# Minibinder interface with glycine cleavage system H protein

The target is glycine cleavage system H protein.

Target sequence: MPTSAGCWRSRSGTAAFPPGSSPCPSIGGRPDVSVPLDRRYTRDHEWVRLDGDEATVGITAYAAEQLGDIVFVELPDVGRALEAAQSFGVVESVKAVSDLFAPLGGEVLATNDTLVGSPELVNSDPYEGGWMIRVRVSDPGDLDELLDGPGYDAVVAPG

Starting binder sequence: GILARADTPDYYLRLVEHKGNILFLVFRKEPPRRGAQAVYTKTQPGRNVEAKRRAFEELVRRMERARFRSDEELARFMDDFFRSLQ

Predicted starting complex, target first:
Amino acid sequence: MPTSAGCWRSRSGTAAFPPGSSPCPSIGGRPDVSVPLDRRYTRDHEWVRLDGDEATVGITAYAAEQLGDIVFVELPDVGRALEAAQSFGVVESVKAVSDLFAPLGGEVLATNDTLVGSPELVNSDPYEGGWMIRVRVSDPGDLDELLDGPGYDAVVAPG
Amino acid sequence: GILARADTPDYYLRLVEHKGNILFLVFRKEPPRRGAQAVYTKTQPGRNVEAKRRAFEELVRRMERARFRSDEELARFMDDFFRSLQ
């Protein structure tokens, strides 16, 4: 296939996929009504994608939609130690200001410097280009408090 | 994007360019800041940016000396301020 690596062909609804598996994510496309299944979530609308002992963190499409057009993101310095639920930064939009909270503890390894000049990426590409920090996870037990995709969809589902 | 930012004792103030308009935004300082909504928004045409920067600076100076007992009192102050610019 000349398309995205790692995808498999979708089949009609009888496919015997492992639970939590997803079809190919769309590259540059519109997000589906549900959140990516390859990551964990907080009730405060942050997402966490794990790669070994490193975690990438951002906010969900729902959070970005609720905030409105984002005009500024403040992120921590590399090397900062974070505890779970600690504020790590701030996001400001045309109508709202919100703290950003660490979904798990760890040392900040990198921040997304592109957001300094292009904070709108958080609205347009929240799960890829809109990533915010990467951390070295200090306590894997912090993951026990995080929701999977279906659990998070239940949090944001209409009441 | 943000054109100007200021803090007063009780409020964050922002001057923002957005979709061809200039917005004056007022947020109450209340920790923690979990999605705090603007308590006042004034939208102006996107022209005469430098005049709006000067208006923003004057607004900041007035708000640094002001106390408001309610959001309604703030809104009346803001409405009067913008009326005075016309």

All structures here, and every verdict on whether a mutation strengthens, weakens or preserves binding, are computed rather than measured.

## The binder's sheet along target Lys95 to Val97

The first variant carries Phe27→Glu in strand 3 of the binder, where the phenylalanine ring rests against target Lys95, Ala96 and Val97. This form of the binder is predicted to grip the target less tightly than the starting design, which remains the current lead.

Glu27 only grazes target Ala96 and Val97. Elsewhere, binder Ile2 now meets target Glu92, and binder Arg14 gains a hydrogen bond to the backbone of target Ser93. These additions apparently cannot make up for placing a charge where a ring covered a largely nonpolar surface.

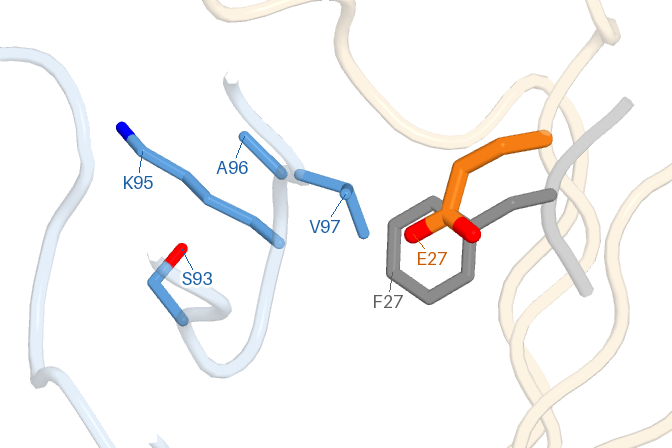
Binder Phe27→Glu, with the old side chain in gray, the new one in orange, and target Ser93, Lys95, Ala96 and Val97 in blue. These views use one predicted model apiece and draw its polar contacts as dashes; the description keeps to bonds found in a majority of the models.

Thr41→Glu changes a residue in binder strand 5 that has no lasting contact with the target. Modelled in the complex, this variant is seemingly a stronger binder, and it becomes the current lead.

Glu41 also stays clear of the target, but other contacts change. Binder Phe27 extends its packing to target Val94. Binder Arg34 gives up packing against target Asp44 and Phe101, settles against target Val90 and forms a salt bridge with target Glu74. The effect may be indirect, since no contact at position 41 explains it.

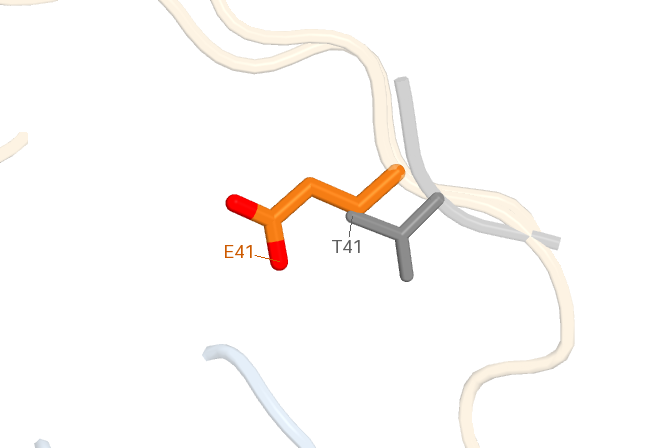
Binder Thr41→Glu, with no target residue near enough to be drawn.

The next variant combines Val16→Tyr in binder strand 2 with Ala36→Met in strand 4. Val16 lies against target Val71, while Ala36 pairs with target Val97 through a hydrogen bond between backbones. In this model, the two mutations appear to leave the binder far worse at binding the target, and neither is kept.

Tyr16 still touches target Val71 and adds packing and a hydrogen bond with target Glu92. Met36 keeps the backbone bond and leans on target Val97. However, binder Phe27 loses target Val94, and binder Arg34 loses target Glu74 and Val90. The extra bulk may disturb how the sheet sits, though the cost cannot be assigned to either mutation alone.

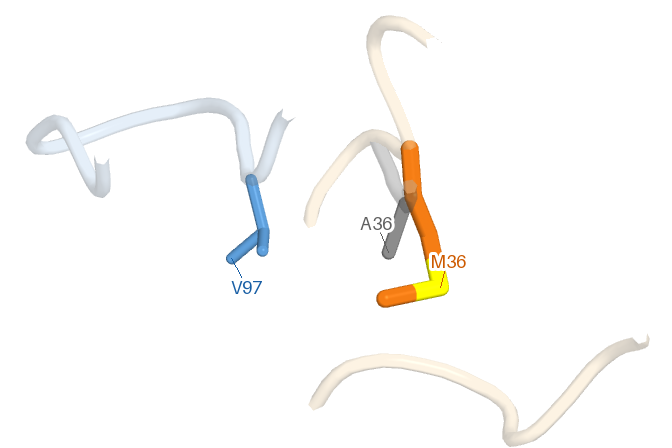
Binder Ala36→Met beside target Val97.

Ala36→Thr changes only the binder alanine whose backbone pairs with target Val97. The prediction marks this mutation as strongly affinity-reducing, so the current lead keeps its alanine.

Thr36 preserves the backbone bond and adds no contact, while binder Phe27 and Arg34 lose the same partners as in the preceding double mutant. A change at position 36 is therefore enough to produce those losses. One reading is that this spot accommodates little more than a methyl group.

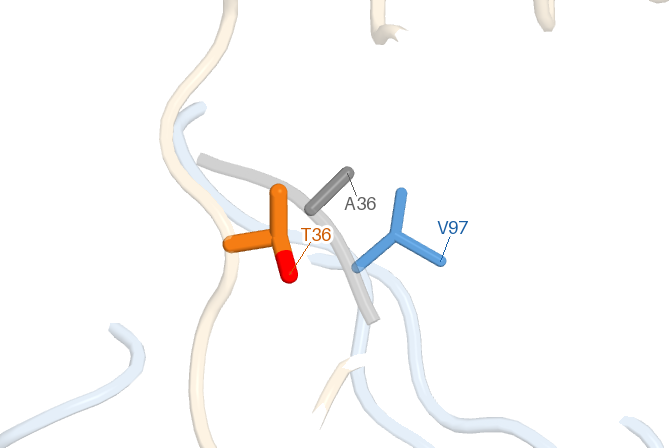
Binder Ala36→Thr beside target Val97.

## Side chains around target Glu92 and Val94

Arg5→His and Phe27→Ala are made together. In binder strand 1, Arg5 lies against target Phe72 and forms a salt bridge with target Glu92, while binder Phe27 covers target Val94 through Val97. With both mutations, the binder's predicted binding ranks far below that of the current lead, and the pair is dropped.

The model cannot place this variant reliably on the target, so there are no new contacts to interpret. Giving up either the salt bridge or the aromatic ring could be costly, and this variant does not separate the two.

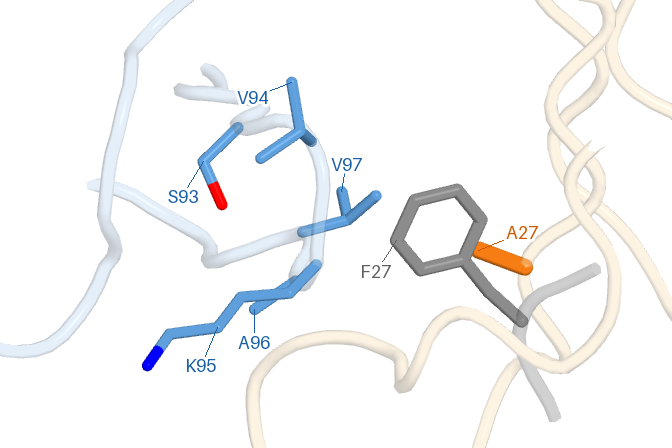
Binder Phe27→Ala with target Ser93, Val94, Lys95, Ala96 and Val97.

Leu23→Met alters a residue in binder strand 3 that only brushes target Val94 in the current lead. The methionine form is expected to grip the target about as tightly, and Leu23 stays.

Met23 does make fuller contact with target Val94. Both side chains are nonpolar and similar in size, so they probably serve about equally well at the margin of this patch. A closer contact does not necessarily improve predicted binding.

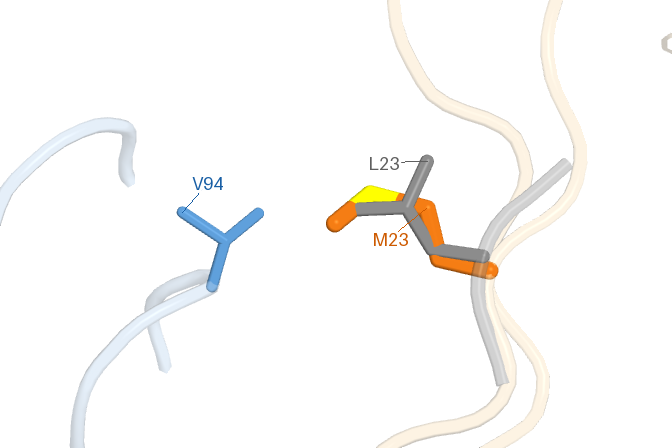
Binder Leu23→Met next to target Val94.

Phe27→Tyr adds a hydroxyl to the binder ring that spans target Val94, Lys95, Ala96 and Val97. Modelled with the target, this variant is seemingly a much weaker binder, and it is not carried forward.

No dependable binding arrangement emerges. Because the hydroxyl is the only chemical difference, a reasonable inference is that the tip of the ring has either no spare room or no partner for a buried polar group.

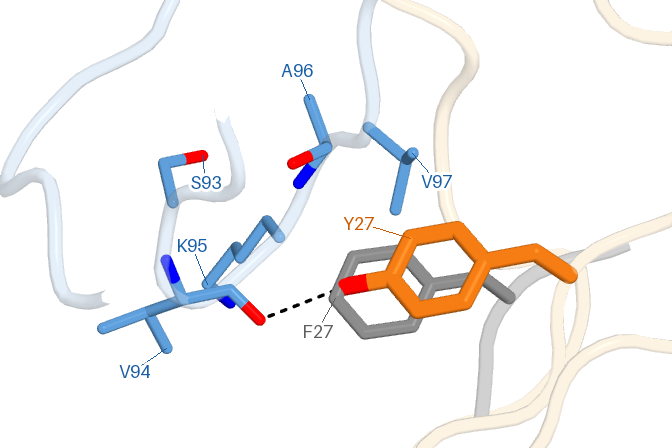
Binder Phe27→Tyr with the target stretch from Ser93 to Val97.

Leu25→Lys replaces the neighbouring leucine on the same face of binder strand 3, which sits against target Val94. In this model, the mutation appears to leave the binder far worse at binding, so the current lead is unchanged.

The variant's position on the target is uncertain. Leucine gives the target valine a nonpolar partner, whereas lysine would probably have to shed water from its charged end to occupy the same place. The target has acidic residues, but that evidently does not make a positive charge useful everywhere.

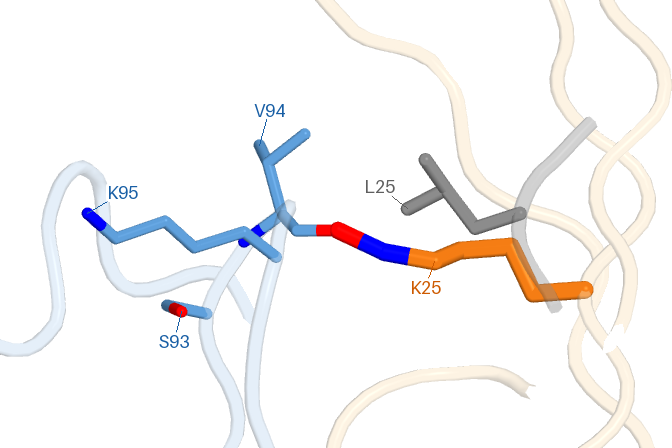
Binder Leu25→Lys near target Ser93, Val94 and Lys95.

Arg14→Trp, in binder strand 2, replaces an arginine that forms a salt bridge with target Glu92. The mutation is computed to be strongly affinity-reducing, and Arg14 is retained.

Here too the model finds no trustworthy placement. Tryptophan cannot balance the glutamate's charge, and its rigid ring may fit poorly in a space used by a flexible side chain. The lost charge pairing is a likely contributor.

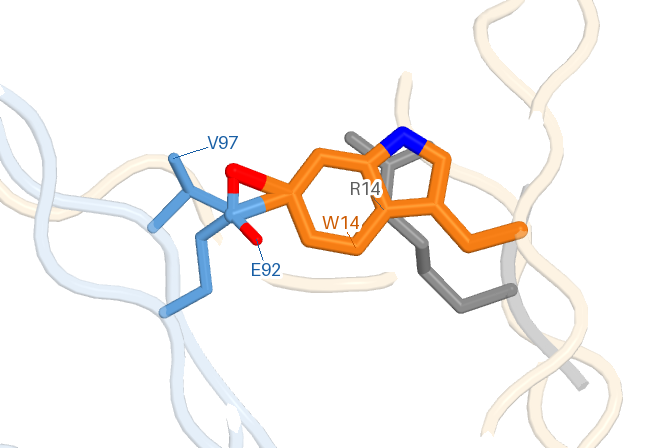
Binder Arg14→Trp near target Glu92 and Val97.

Phe27→Trp puts a larger aromatic group in place of the binder ring lying over target Val94 to Val97. According to the structural model, this greatly decreases binding to the target, and the current lead keeps Phe27.

The complex is too uncertain for its contacts to be read. Aromatic character alone seems insufficient, since tyrosine and tryptophan both fare badly. Together with the glutamate and alanine-containing variants, this suggests a site closely matched to phenylalanine in size and polarity.

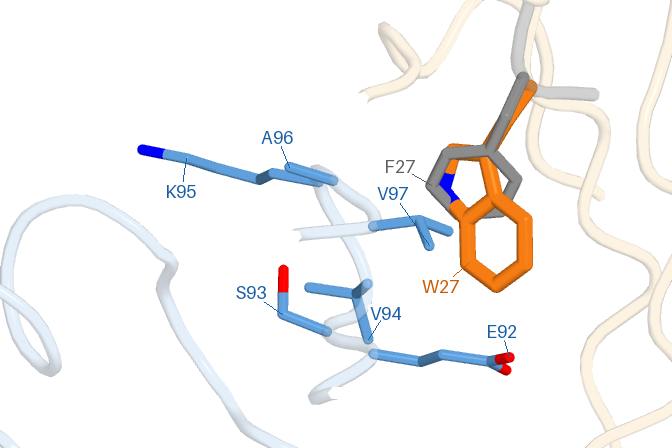
Binder Phe27→Trp with the target stretch from Glu92 to Val97.

## The flanking strands near target Phe72 and Ser98

Ile2→Met and Gly35→Thr come as a pair. Ile2, in binder strand 1, touches target Phe72, and Gly35, in binder strand 4, makes only glancing contact with target Val97, Ser98 and Asp99. With these mutations, the binder is predicted to rank above the current lead. The variant takes over, carrying both alongside Glu41.

Met2 maintains the contact with target Phe72, while Thr35 both nestles against target Ser98 and hydrogen-bonds to it. Binder Val16 loses its contact with target Val71, and binder Arg34 loses its salt bridge with target Glu74. The new interaction with the serine is a plausible source of the gain, but the methionine may also contribute.

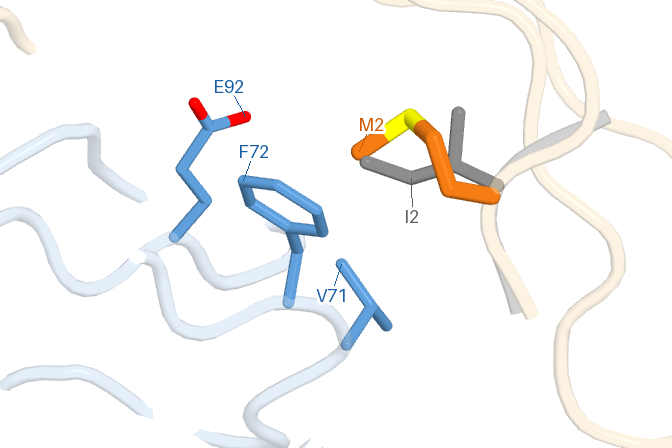
Binder Ile2→Met with target Val71, Phe72 and Glu92.

Thr35→Val swaps a hydroxyl for a methyl group on the binder residue that touches and hydrogen-bonds to target Ser98. The valine form is predicted to hold the target less tightly, so Thr35 stays.

Val35 has no persistent target contact, and the binder shifts position. Binder Ala36 loses its backbone bond to target Val97, and binder Ala38 loses both its backbone bond and its packing with target Lys95. Binder Arg34 gains a hydrogen bond to the backbone of target Val94. Since valine and threonine have nearly the same shape, the hydroxyl probably helps keep this strand aligned with the target.

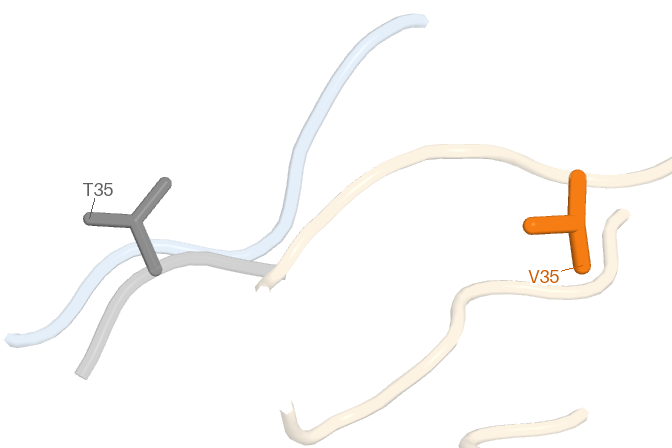
Binder Thr35→Val, with the old binder laid onto the new pose and no target residue near enough to be drawn.

Another variant joins Arg14→Val with Gln37→Val. Binder Arg14 pairs its charge with target Glu92, while Gln37, in binder strand 4, only skims target Lys95 and Ala96. In the modelled complex this variant is seemingly a far weaker binder, and both mutations are discarded.

Val14 hardly reaches target Glu92, and Val37 is as marginal a contact as the glutamine. Binder Tyr12 picks up a hydrogen bond to target Glu92, while binder Arg34 bonds to the backbone of target Asp44 and forms a salt bridge with target Glu46. Losing the Arg14 salt bridge would fit both this result and Arg14→Trp, although a cost from Val37 cannot be excluded.

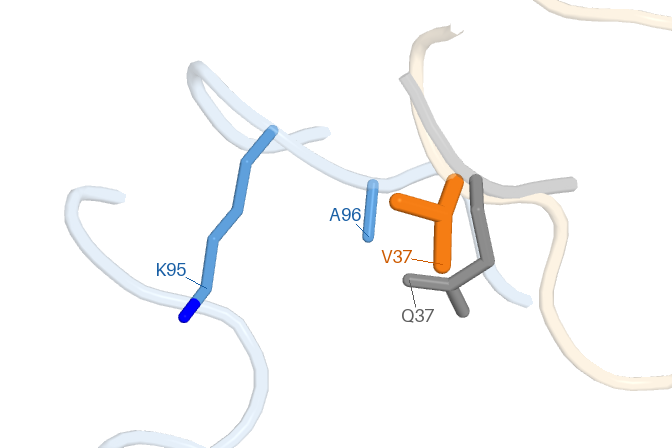
Binder Gln37→Val beside target Lys95 and Ala96.

Ala36→Ile places a branched, nonpolar side chain where the binder's backbone pairs with target Val97. In this model, the mutation appears to leave the binder worse at binding the target, and it is set aside.

Ile36 retains the backbone bond without adding any packing, and binder Arg34 again reaches target Asp44 and Glu46. These contacts do not explain the decline. Still, every variant with a larger residue at position 36 loses ground, whether that residue is polar or nonpolar, which suggests that small size matters.

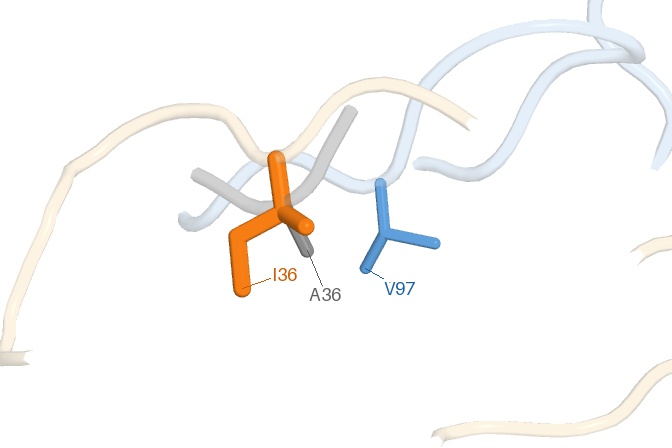
Binder Ala36→Ile beside target Val97.

## The binder's loops

Pro9→Glu lies in the loop between binder strands 1 and 2, where the proline has no stable contact with the target. The prediction classes this mutation as affinity-enhancing, and the variant becomes the current lead.

Glu9 makes no steady contact either, and the rest of the interface shows no gains or losses, so the contacts leave the improvement unexplained. A change in loop flexibility or overall charge is possible but speculative.

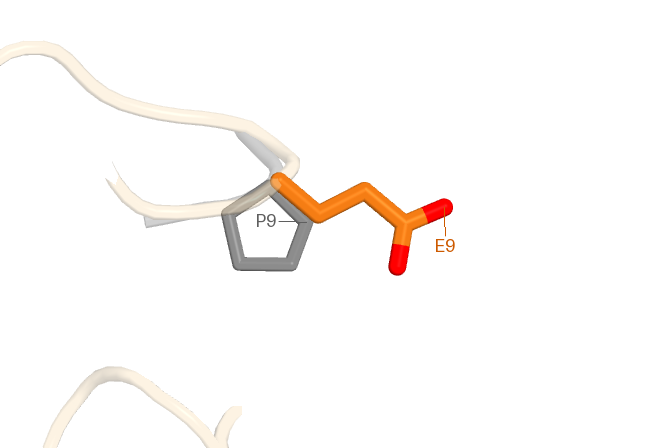
Binder Pro9→Glu, with no target residue close enough to appear.

Arg34→Tyr changes the binder loop just before strand 4. In the current lead, Arg34 shares a backbone hydrogen bond with target Asp99 and lies against target Asp99 and Phe101. With tyrosine there, the binder is expected to rank below the current lead, and the arginine is kept.

Tyr34 preserves the backbone bond and the contact with target Phe101, but no longer packs against target Asp99. A long, positively charged side chain probably suits this acidic neighbourhood better than a neutral ring does.

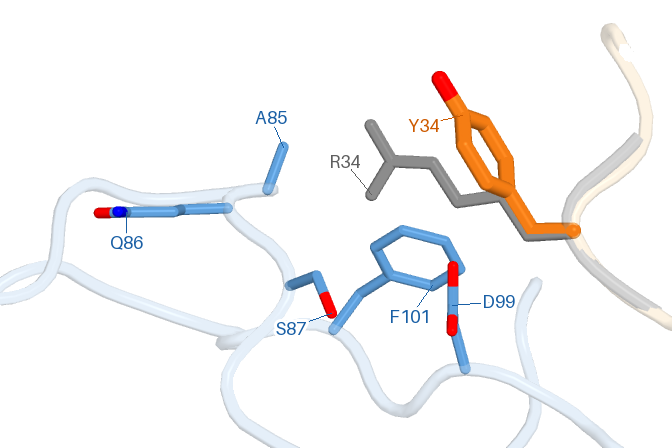
Binder Arg34→Tyr with target Ala85, Gln86, Ser87, Asp99 and Phe101.

## The whole interface

The best design carries Ile2→Met, Pro9→Glu, Gly35→Thr and Thr41→Glu. It is predicted to bind far better than the starting design, and its interface is modelled with confidence.

Final binder sequence: GMLARADTEDYYLRLVEHKGNILFLVFRKEPPRRTAQAVYEKTQPGRNVEAKRRAFEELVRRMERARFRSDEELARFMDDFFRSLQ

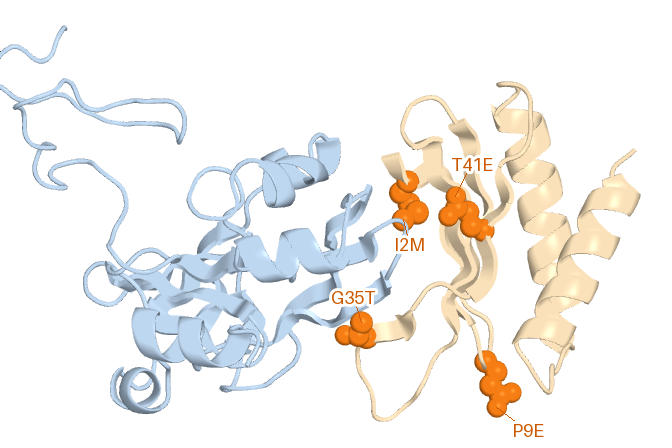
The final complex, with the target in pale blue, the binder in pale orange and the side chains that differ from the start as orange spheres.

The predictions favor a binder that lays its backbone along target Lys95 to Asp99, pairing binder Arg34 with target Asp99, binder Ala36 with target Val97, and binder Ala38 with target Lys95. Along this edge they prefer arginine to tyrosine at 34, a hydroxyl-bearing threonine at 35 facing target Ser98, and a small alanine at 36.

Beside that edge, they favor nonpolar cover for target Val94 to Val97, with phenylalanine at binder position 27, leucine at 25, and either leucine or methionine at 23. Positive side chains meet the surrounding acids: binder Arg14 and Arg5 pair with target Glu92, Arg5 also with target Glu74, and binder Lys19 with target Asp69. Binder Met2 and Arg5 cover target Phe72. Binder Tyr12 touches target Val97 and binder His18 hydrogen-bonds to target Asp69, though these two and Lys19 are untested by mutation. Away from the interface, glutamate is favored at binder positions 9 and 41, for reasons that remain unclear.

The predictions argue against replacing binder Phe27 even with another aromatic, putting lysine at 25, giving up the arginine at 14, removing the hydroxyl at 35 or enlarging residue 36.